Client: What surface does this antibody Fv cover on its target, 6-carboxy-5,6,7,8-tetrahydropterin synthase from Candidatus Cloacimonadota?

The target sequence is: MYYLSVSDTFSAAHRLCGYEGACSNLHGHNWKVRVGLKTDTLDGIGMAMDFGIIKTILKGILDKFDHAYLNEVACLNGMNPTSENLAKFIYELMDKELVNQPAQIFEVEICESDRSSVVYRHA

The starting Fv is: VH: QVQLQQWGAGLLKPSETLSLTCAVYGGSLSWDLWSWIRQPPGKGLEWIGEINQSGYANYNPSLKSRVTMSVDTSKNQFSLKVSSVTAADTAVYFCARLSPKRGAIDVWGKGTTVTVSS VL: QSVLTQPPSASGTPGQRVSISCSGSSSNFGSSVVWWYQQLPGTAPKLLIFFNKKRPSGVPDRFSGSKSGTSASLAISGLRSEDEADYYCAALDDDEGLVVFGTGTKVTVL

Backbone model:
């Protein structure tokens, strides 16, 4: 089994809102996102998958969030923009974009700070 | 385009309460955070606090015990009170808008000079 | 409490490039977005840069921002006499959700 890893960043603002409409203070982060892919196959030149393809897909996804207020990003559809929810959402978008690729997404790691991260894995 | 106009008494005695008001033109109070910042003579900027249109406020911990902010949505205004003033509260006071979309304070009032006399 | 430290002054001659640093505590500043203000004498601050490097409409492209790790920088290329002002960085403190201003830098055009 081969494991591939690609990272990228986006800068965004968000608030986390509770049941009674009480919201946290506004936070602005440089989010770091790492995607982990896996495959047990190699192509004819011994490559698992072109990193350029993975980077292009990830950038296209993160461009939806970059320089934005996540609470008003349309594709999040009112989702409370926690690191946990973002990790899962990015996982699901990566999974859809990889449907015709040899490697499969197995995890997304999202860091809102150098000291804390969330990893989402399906299964 | 959002514009801010601010007013309030500029000369106070020690122990009085500072009261400033900021009116918002060219937009509503909703969606943004409404801030007060002060600048003592010859010194840097100090954030005092912010409030949303629902009246939920967050304050600088060093000032929190003396500061109250409020919002009046019917007048499209927000206000600052600082109780028990001393000479250390002498500063130019700015109202401002924090825009979530920019993640930054992007609109400033012109400032109100407040002097606390002896 | 977070502190954003800037040099107290910077200077250059017309046409030169001047850079202003902004440094925070390593625990929070590395992940924070940064914005920058210009304050001309006797006026309110004006937003120059937000989201580390993005310019509002009307800000000349000779103003640029960058951020690497725990350090952010504002650069002024093609320095002009009208750039003589105080410059402040700012950020949201991730732990407490507070706005923090830098200590300020006075730029002098020689």
């Amino acid at each position: 089994m081969y494991y591939l890893s690609v990272s990228d960043t986006f800068s965004a603002a968000h608030r986390l809102c509770g049941y009674e409409g009480a919201c946290s203070n506004l936070h602005g982060h440089n989010w770091k996102v790492r995607v982990g892919l896996k495959t047990d196959t190699l192509d004819g030149i011994g490559m698992a998958m072109d990193f350029g393809i993975i980077k292009t897909i990830l950038k296209g996804i993160l461009d939806k969030f970059d320089h934005a207020y996540l609470n008003e990003v349309a594709c999040l559809n009112g989702m409370n923009p926690t690191s946990e929810n973002l990790a899962k959402f990015i996982y699901e978008l990566m999974d859809k974009e990889l449907v015709n690729q040899p490697a499969q997404i197995f995890e997304v790691e999202i860091c809102e700070s150098d000291r804390s991260s969330v990893v989402y894995r399906h299964a | 385009q959002v514009q801010l106009q601010q007013w309030g008494a500029g000369l106070l005695k020690p122990s009085e309460t500072l009261s400033l008001t900021c009116a918002v033109y060219g937009g509503s109070l909703s969606w943004d955070l409404w801030s007060w910042i002060r600048q003592p003579p010859g010194k840097g900027l100090e954030w005092i606090g912010e409030i949303n249109q629902s009246g939920y406020a967050n304050y600088n911990p060093s000032l929190k015990s003396r500061v109250t902010m409020s919002v009046d949505t019917s007048k499209n205004q927000f206000s600052l009170k600082v109780s028990s003033v001393t000479a250390a509260d002498t500063a130019v006071y700015f109202c401002a808008r924090l825009s979530p979309k920019r993640g930054a304070i992007d609109v400033w009032g012109k400032g109100t000079t407040v002097t606390v006399s002896s | 409490q977070s502190v954003l430290t800037q040099p107290p002054s910077a200077s250059g001659t017309p046409g030169q490039r001047v850079s202003i640093s902004c440094s925070g505590s390593s625990s929070n500043f590395g992940s924070s977005v940064v914005w920058w203000y210009q304050q001309l004498p006797g006026t309110a601050p004006k937003l120059l840069i937000f989201f580390n490097k993005k310019r509002p409409s009307g800000v000349p492209d000779r103003f640029s921002g960058s951020k690497s790790g725990t350090s952010a920088s504002l650069a002024i290329s093609g320095l002009r006499s009208e750039d003589e002002a105080d410059y402040y960085c700012a950020a949201l403190d991730d732990d407490e959700g507070l706005v923090v201003f830098g200590t300020g830098t006075k730029v002098t055009v020689l």

Consultant: It covers a patch of strands, made of S11 to A13, R15 and H27 to N30, along with loop residues N25, L26, H67 to Y69, E72, E112 and S113. Target residues have no prefix, H: and L: mark the antibody's heavy and light chains, and numbering runs sequentially along each chain. Every structure and binding outcome here comes from computation rather than experiment.

Client: Compare each mutant with the working design, meaning the best so far. Suppose I say H:P100V would impair recognition of the target. True?

Consultant: True, predicted recognition is impaired. H:P100, in CDR-H3, rests against L26 and Y69, whereas the valine mutant has no reliable placement on the target. Valine is also nonpolar, so the loss may reflect proline's ring shape or its restraint on the loop.

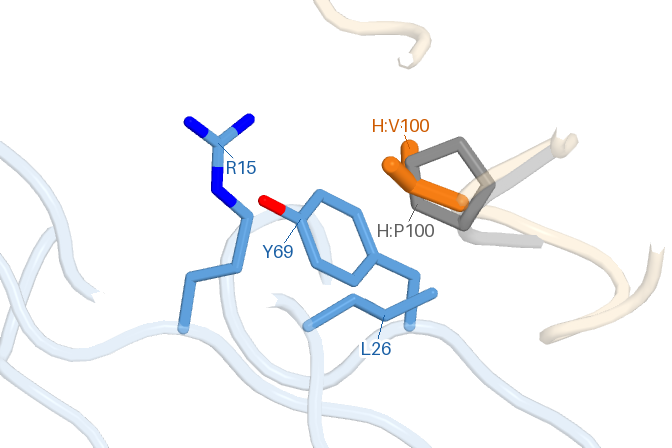
H:P100V is shown near R15, L26 and Y69, with the old side chain gray, the new one orange and target residues blue. Dashes in these pictures mark polar contacts in a single prediction; the text goes by what most predictions agree on, which may be fewer bonds.

Client: Following L:G97E, how does binding compare with the working design?

Consultant: It is predicted to be worse. This CDR-L3 glycine grazes N25, L26 and H27, and with glutamate the complex cannot be modelled confidently. There may be too little room for a long, charged side chain.

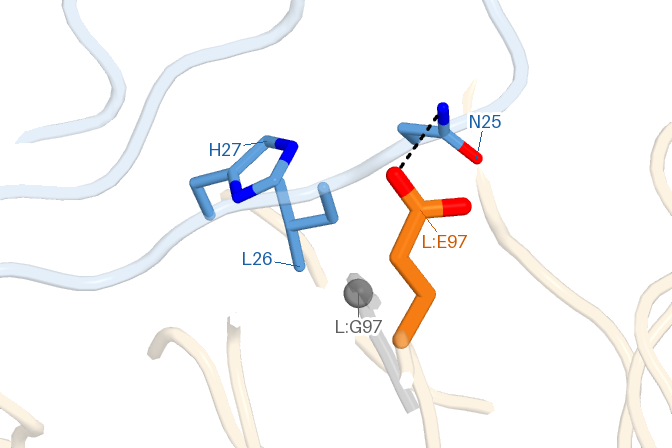
L:G97E is shown with target residues N25, L26 and H27.

Client: Does L:S27N+L:F51D favour or disfavour binding?

Consultant: It disfavours predicted binding. L:S27, in CDR-L1, only brushes R115, while L:F51, in CDR-L2, lies against S11, A12, A13 and H67. The mutant's contacts are uncertain. Trading a broad aromatic face for a small charge seems the likelier cause, but the pair doesn't separate the substitutions.

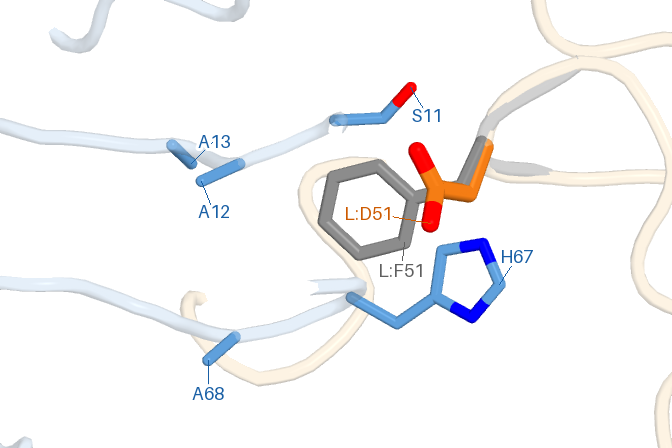
L:F51D is laid onto the earlier design's pose, beside target residues S11, A12, A13, H67 and A68.

Client: Is H:L98Y+H:P100E predicted to strengthen or weaken binding?

Consultant: Predicted to weaken it. Both original CDR-H3 residues press against L26, with the proline also meeting Y69, and no dependable arrangement emerges for the mutant. Extra bulk, added charge or both could spoil that nonpolar fit.

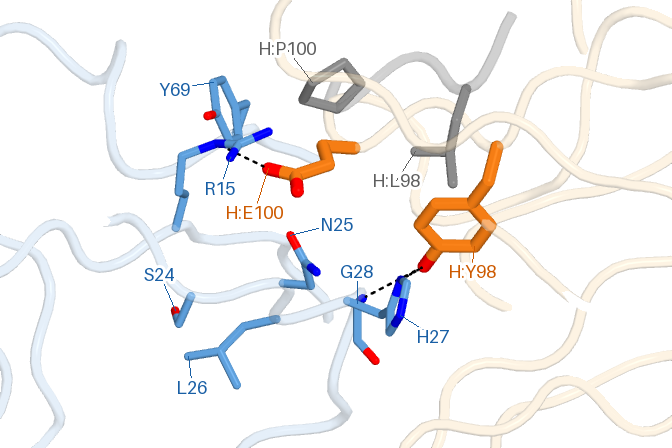
H:L98Y+H:P100E is shown with target residues including R15, L26 and Y69.

Client: I need a binder at least as good as the working design. Does H:K101R+L:G97K clear that bar?

Consultant: No, its predicted binding falls short. H:K101, in CDR-H3, forms a salt bridge with E72. Arginine keeps the charge, but the mutant's placement is too uncertain to say whether the bridge survives. Lysine at L:97 might crowd N25 to H27, though neither substitution can be blamed alone.

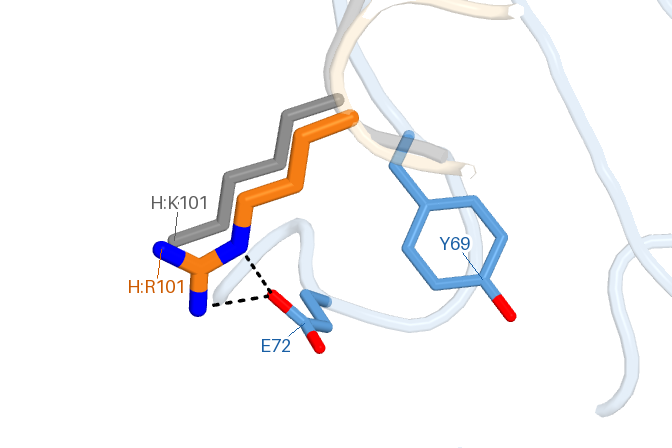
H:K101R is shown with target residues Y69 and E72.

Client: H:K101Y would impair recognition. Is that true?

Consultant: Yes, recognition is expected to suffer. Tyrosine lacks the positive charge that pairs with E72, which plausibly explains the drop. The modelled complex is too doubtful to show any replacement contact.

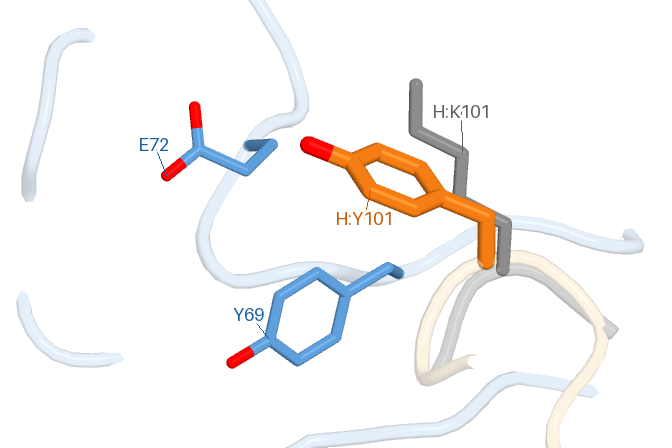
H:K101Y is shown with target residues Y69 and E72.

Client: How does the antibody compare with the working design after L:F51T?

Consultant: It is predicted to bind worse, and it settles into no convincing position. Threonine is probably too small to cover S11, A12, A13 and H67 as the phenyl ring does. The starting Fv remains the working design.

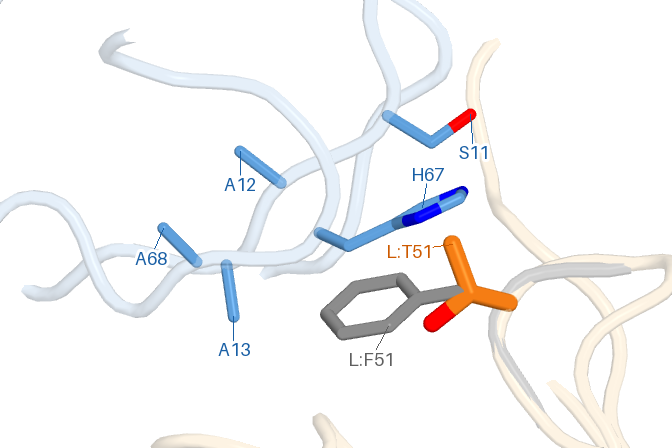
L:F51T is overlaid on the earlier design's pose, with target residues S11, A12, A13, H67 and A68.

Client: Would you say L:E96D favours or disfavours binding?

Consultant: It favours binding in the prediction, and joins the working design. This CDR-L3 residue hydrogen-bonds to N25 through its backbone both before and after, and aspartate keeps the charge on a shorter side chain. Elsewhere, H:L98 loses its packing against L26. These contacts don't explain the gain.

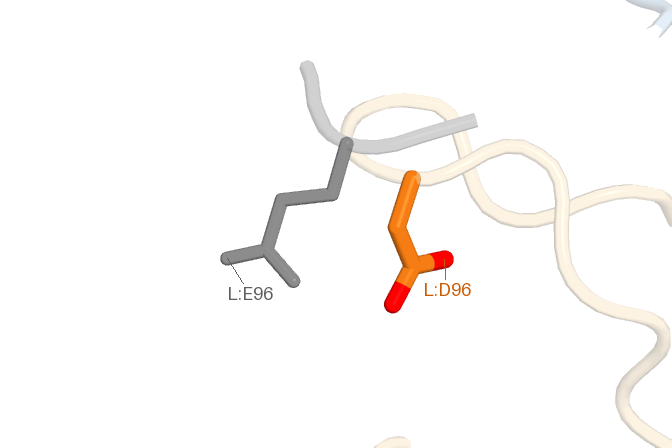
L:E96D is shown with no target residue close enough to draw.

Client: Should H:N52E strengthen or weaken binding?

Consultant: It is predicted to strengthen it. The asparagine, in CDR-H2, has no consistent target contact, while glutamate makes a salt bridge with R15. Greater reach and a negative charge probably let it engage the arginine. It is carried forward with L:E96D.

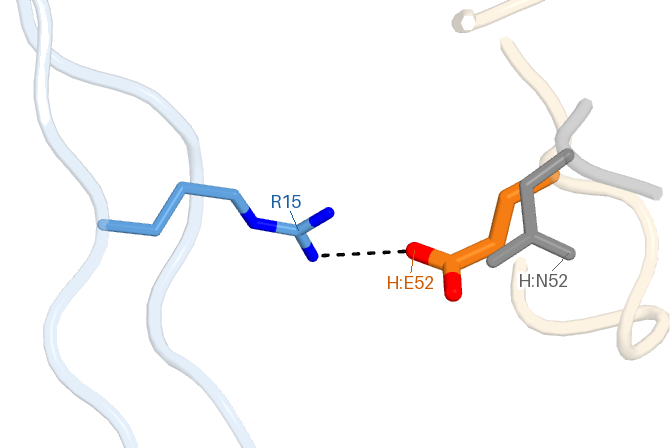
H:N52E is shown with target residue R15.

Client: Is L:G97H at least as good as that working design?

Consultant: No, predicted binding falls far short. Where glycine made only glancing contact, histidine packs against N25 and H27 and hydrogen-bonds to H27. However, the backbone hydrogen bond from neighbouring L:D96 to N25 disappears. Together with the glutamate and lysine mutants, this suggests that the loop needs glycine's small size or backbone freedom, and that added contacts can cost more than they return.

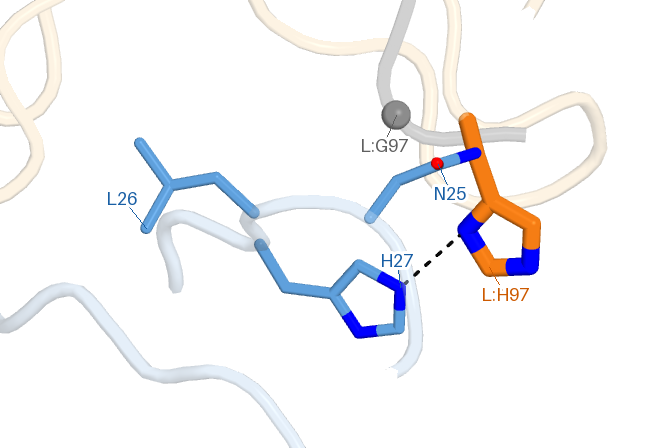
L:G97H is shown with target residues N25, L26 and H27.

Client: True or false: L:F51M would impair recognition?

Consultant: True, and the predicted loss is large. Phenylalanine's seat against the S11 strand and H67 gives way to a complex with no trustworthy geometry. Since methionine is hydrophobic too, I infer that the flat, rigid ring matters, which also fits the threonine and aspartate mutants.

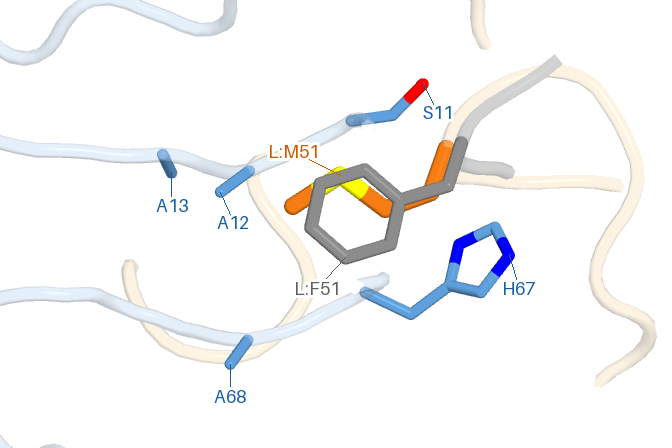
L:F51M is shown with target residues S11, A12, A13, H67 and A68.

Client: Following H:N58P+H:G103A, how does binding compare?

Consultant: It is predicted to be better, so both substitutions enter the working design. In CDR-H2, H:N58 by now hydrogen-bonds to N25, which proline only skims. In CDR-H3, H:G103 lightly touches A13, and alanine extends that light contact to L26 and G28.

Around them, H:Y56 gains a hydrogen bond to N25, H:L33 packs against L26 and H:L98 returns to L26, while L:F51 loses its packing with A13. Both substitutions restrict the backbone and may settle the loops around L26, but neither can be credited separately.

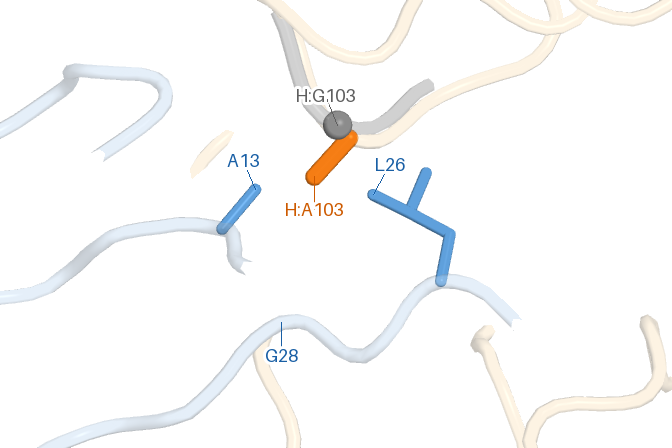
H:G103A is shown with target residues A13, L26 and G28.

Client: Is H:L33D+L:D93L favourable or unfavourable for binding?

Consultant: Unfavourable, by the prediction. H:L33, in CDR-H1, exchanges its packing against L26 for an aspartate salt bridge with R15. L:D93, in CDR-L3, grazes H27, and leucine there has no stable contact. Hydrogen bonds also vanish between L:S31 and the E112 backbone, and between the L:G97 backbone and H27. With H:E52 already serving R15, another bridge may not repay those losses, though either substitution could be responsible.

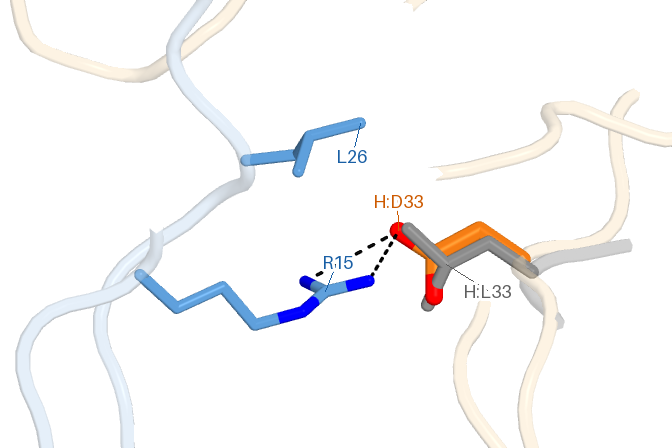
H:L33D is shown with target residues R15 and L26.

Client: Is L:N52Y expected to strengthen or weaken binding?

Consultant: Expected to weaken it greatly. This CDR-L2 asparagine hydrogen-bonds to S11 and N30, whereas tyrosine merely leans on N30. A compact amide can both donate and accept hydrogen bonds, and the bulky ring apparently cannot reproduce that geometry.

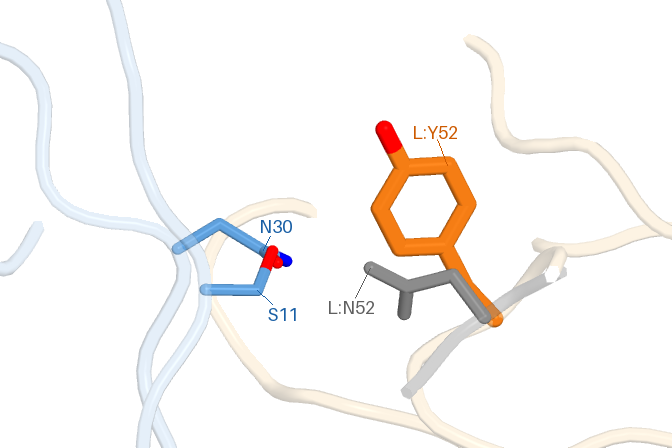
L:N52Y is shown with target residues S11 and N30.

Client: Does L:D95R meet the bar set by the working design?

Consultant: Yes, its predicted binding is about the same. Aspartate and arginine alike only brush H27 from this CDR-L3 position, which may be why reversing the charge matters so little. The working design keeps aspartate.

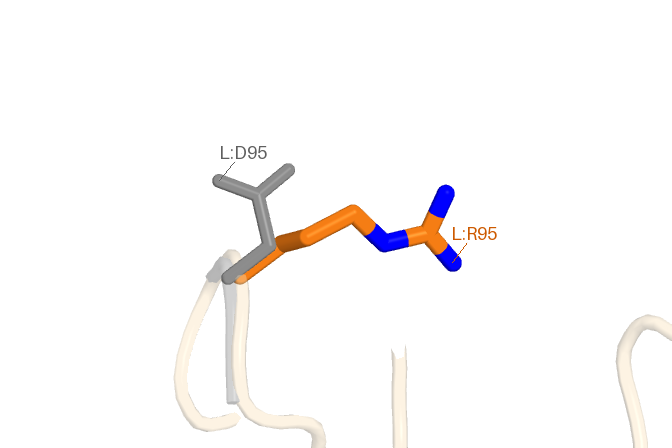
L:D95R is shown with no target residue near enough to draw.

Client: Which design ranks best overall?

Consultant: The one carrying H:N52E+H:N58P+H:G103A+L:E96D. Its predicted binding is far better than that of the starting Fv, and its interface is modelled with moderate confidence.

Its sequence is: VH: QVQLQQWGAGLLKPSETLSLTCAVYGGSLSWDLWSWIRQPPGKGLEWIGEIEQSGYAPYNPSLKSRVTMSVDTSKNQFSLKVSSVTAADTAVYFCARLSPKRAAIDVWGKGTTVTVSS VL: QSVLTQPPSASGTPGQRVSISCSGSSSNFGSSVVWWYQQLPGTAPKLLIFFNKKRPSGVPDRFSGSKSGTSASLAISGLRSEDEADYYCAALDDDDGLVVFGTGTKVTVL

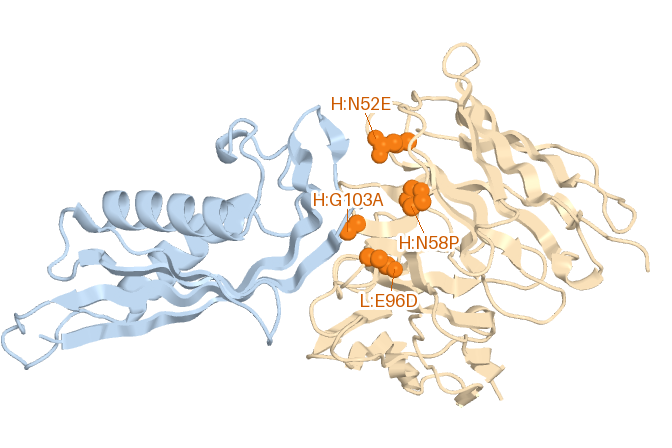
The whole final complex is shown with the target pale blue, the antibody pale orange and the side chains that differ from the start as orange spheres.

Client: So what does this target want from a binder?

Consultant: The predictions favour nonpolar side chains around L26, supplied by H:L33, H:L98, H:P100 and L:L92, and complementary charges in H:E52 for R15 and H:K101 for E72. Along the strands, they favour an aromatic ring at L:F51 and a small amide at L:N52. Backbone hydrogen bonds from L:S31 and L:S32 to N30, and from L:V33 to G28, also support the modelled interface, as does the bond from H:Y56 to N25, though no mutant tests those positions.

Near N25 to H27, they favour glycine at L:97, aspartate over glutamate at L:96, and H:P58 together with H:A103. L:95 tolerates either aspartate or arginine. They argue against large side chains at L:97, replacing the L:F51 ring or the H:P100 proline, putting tyrosine at L:52 or H:101, and, less certainly, trading packing around L26 for charge.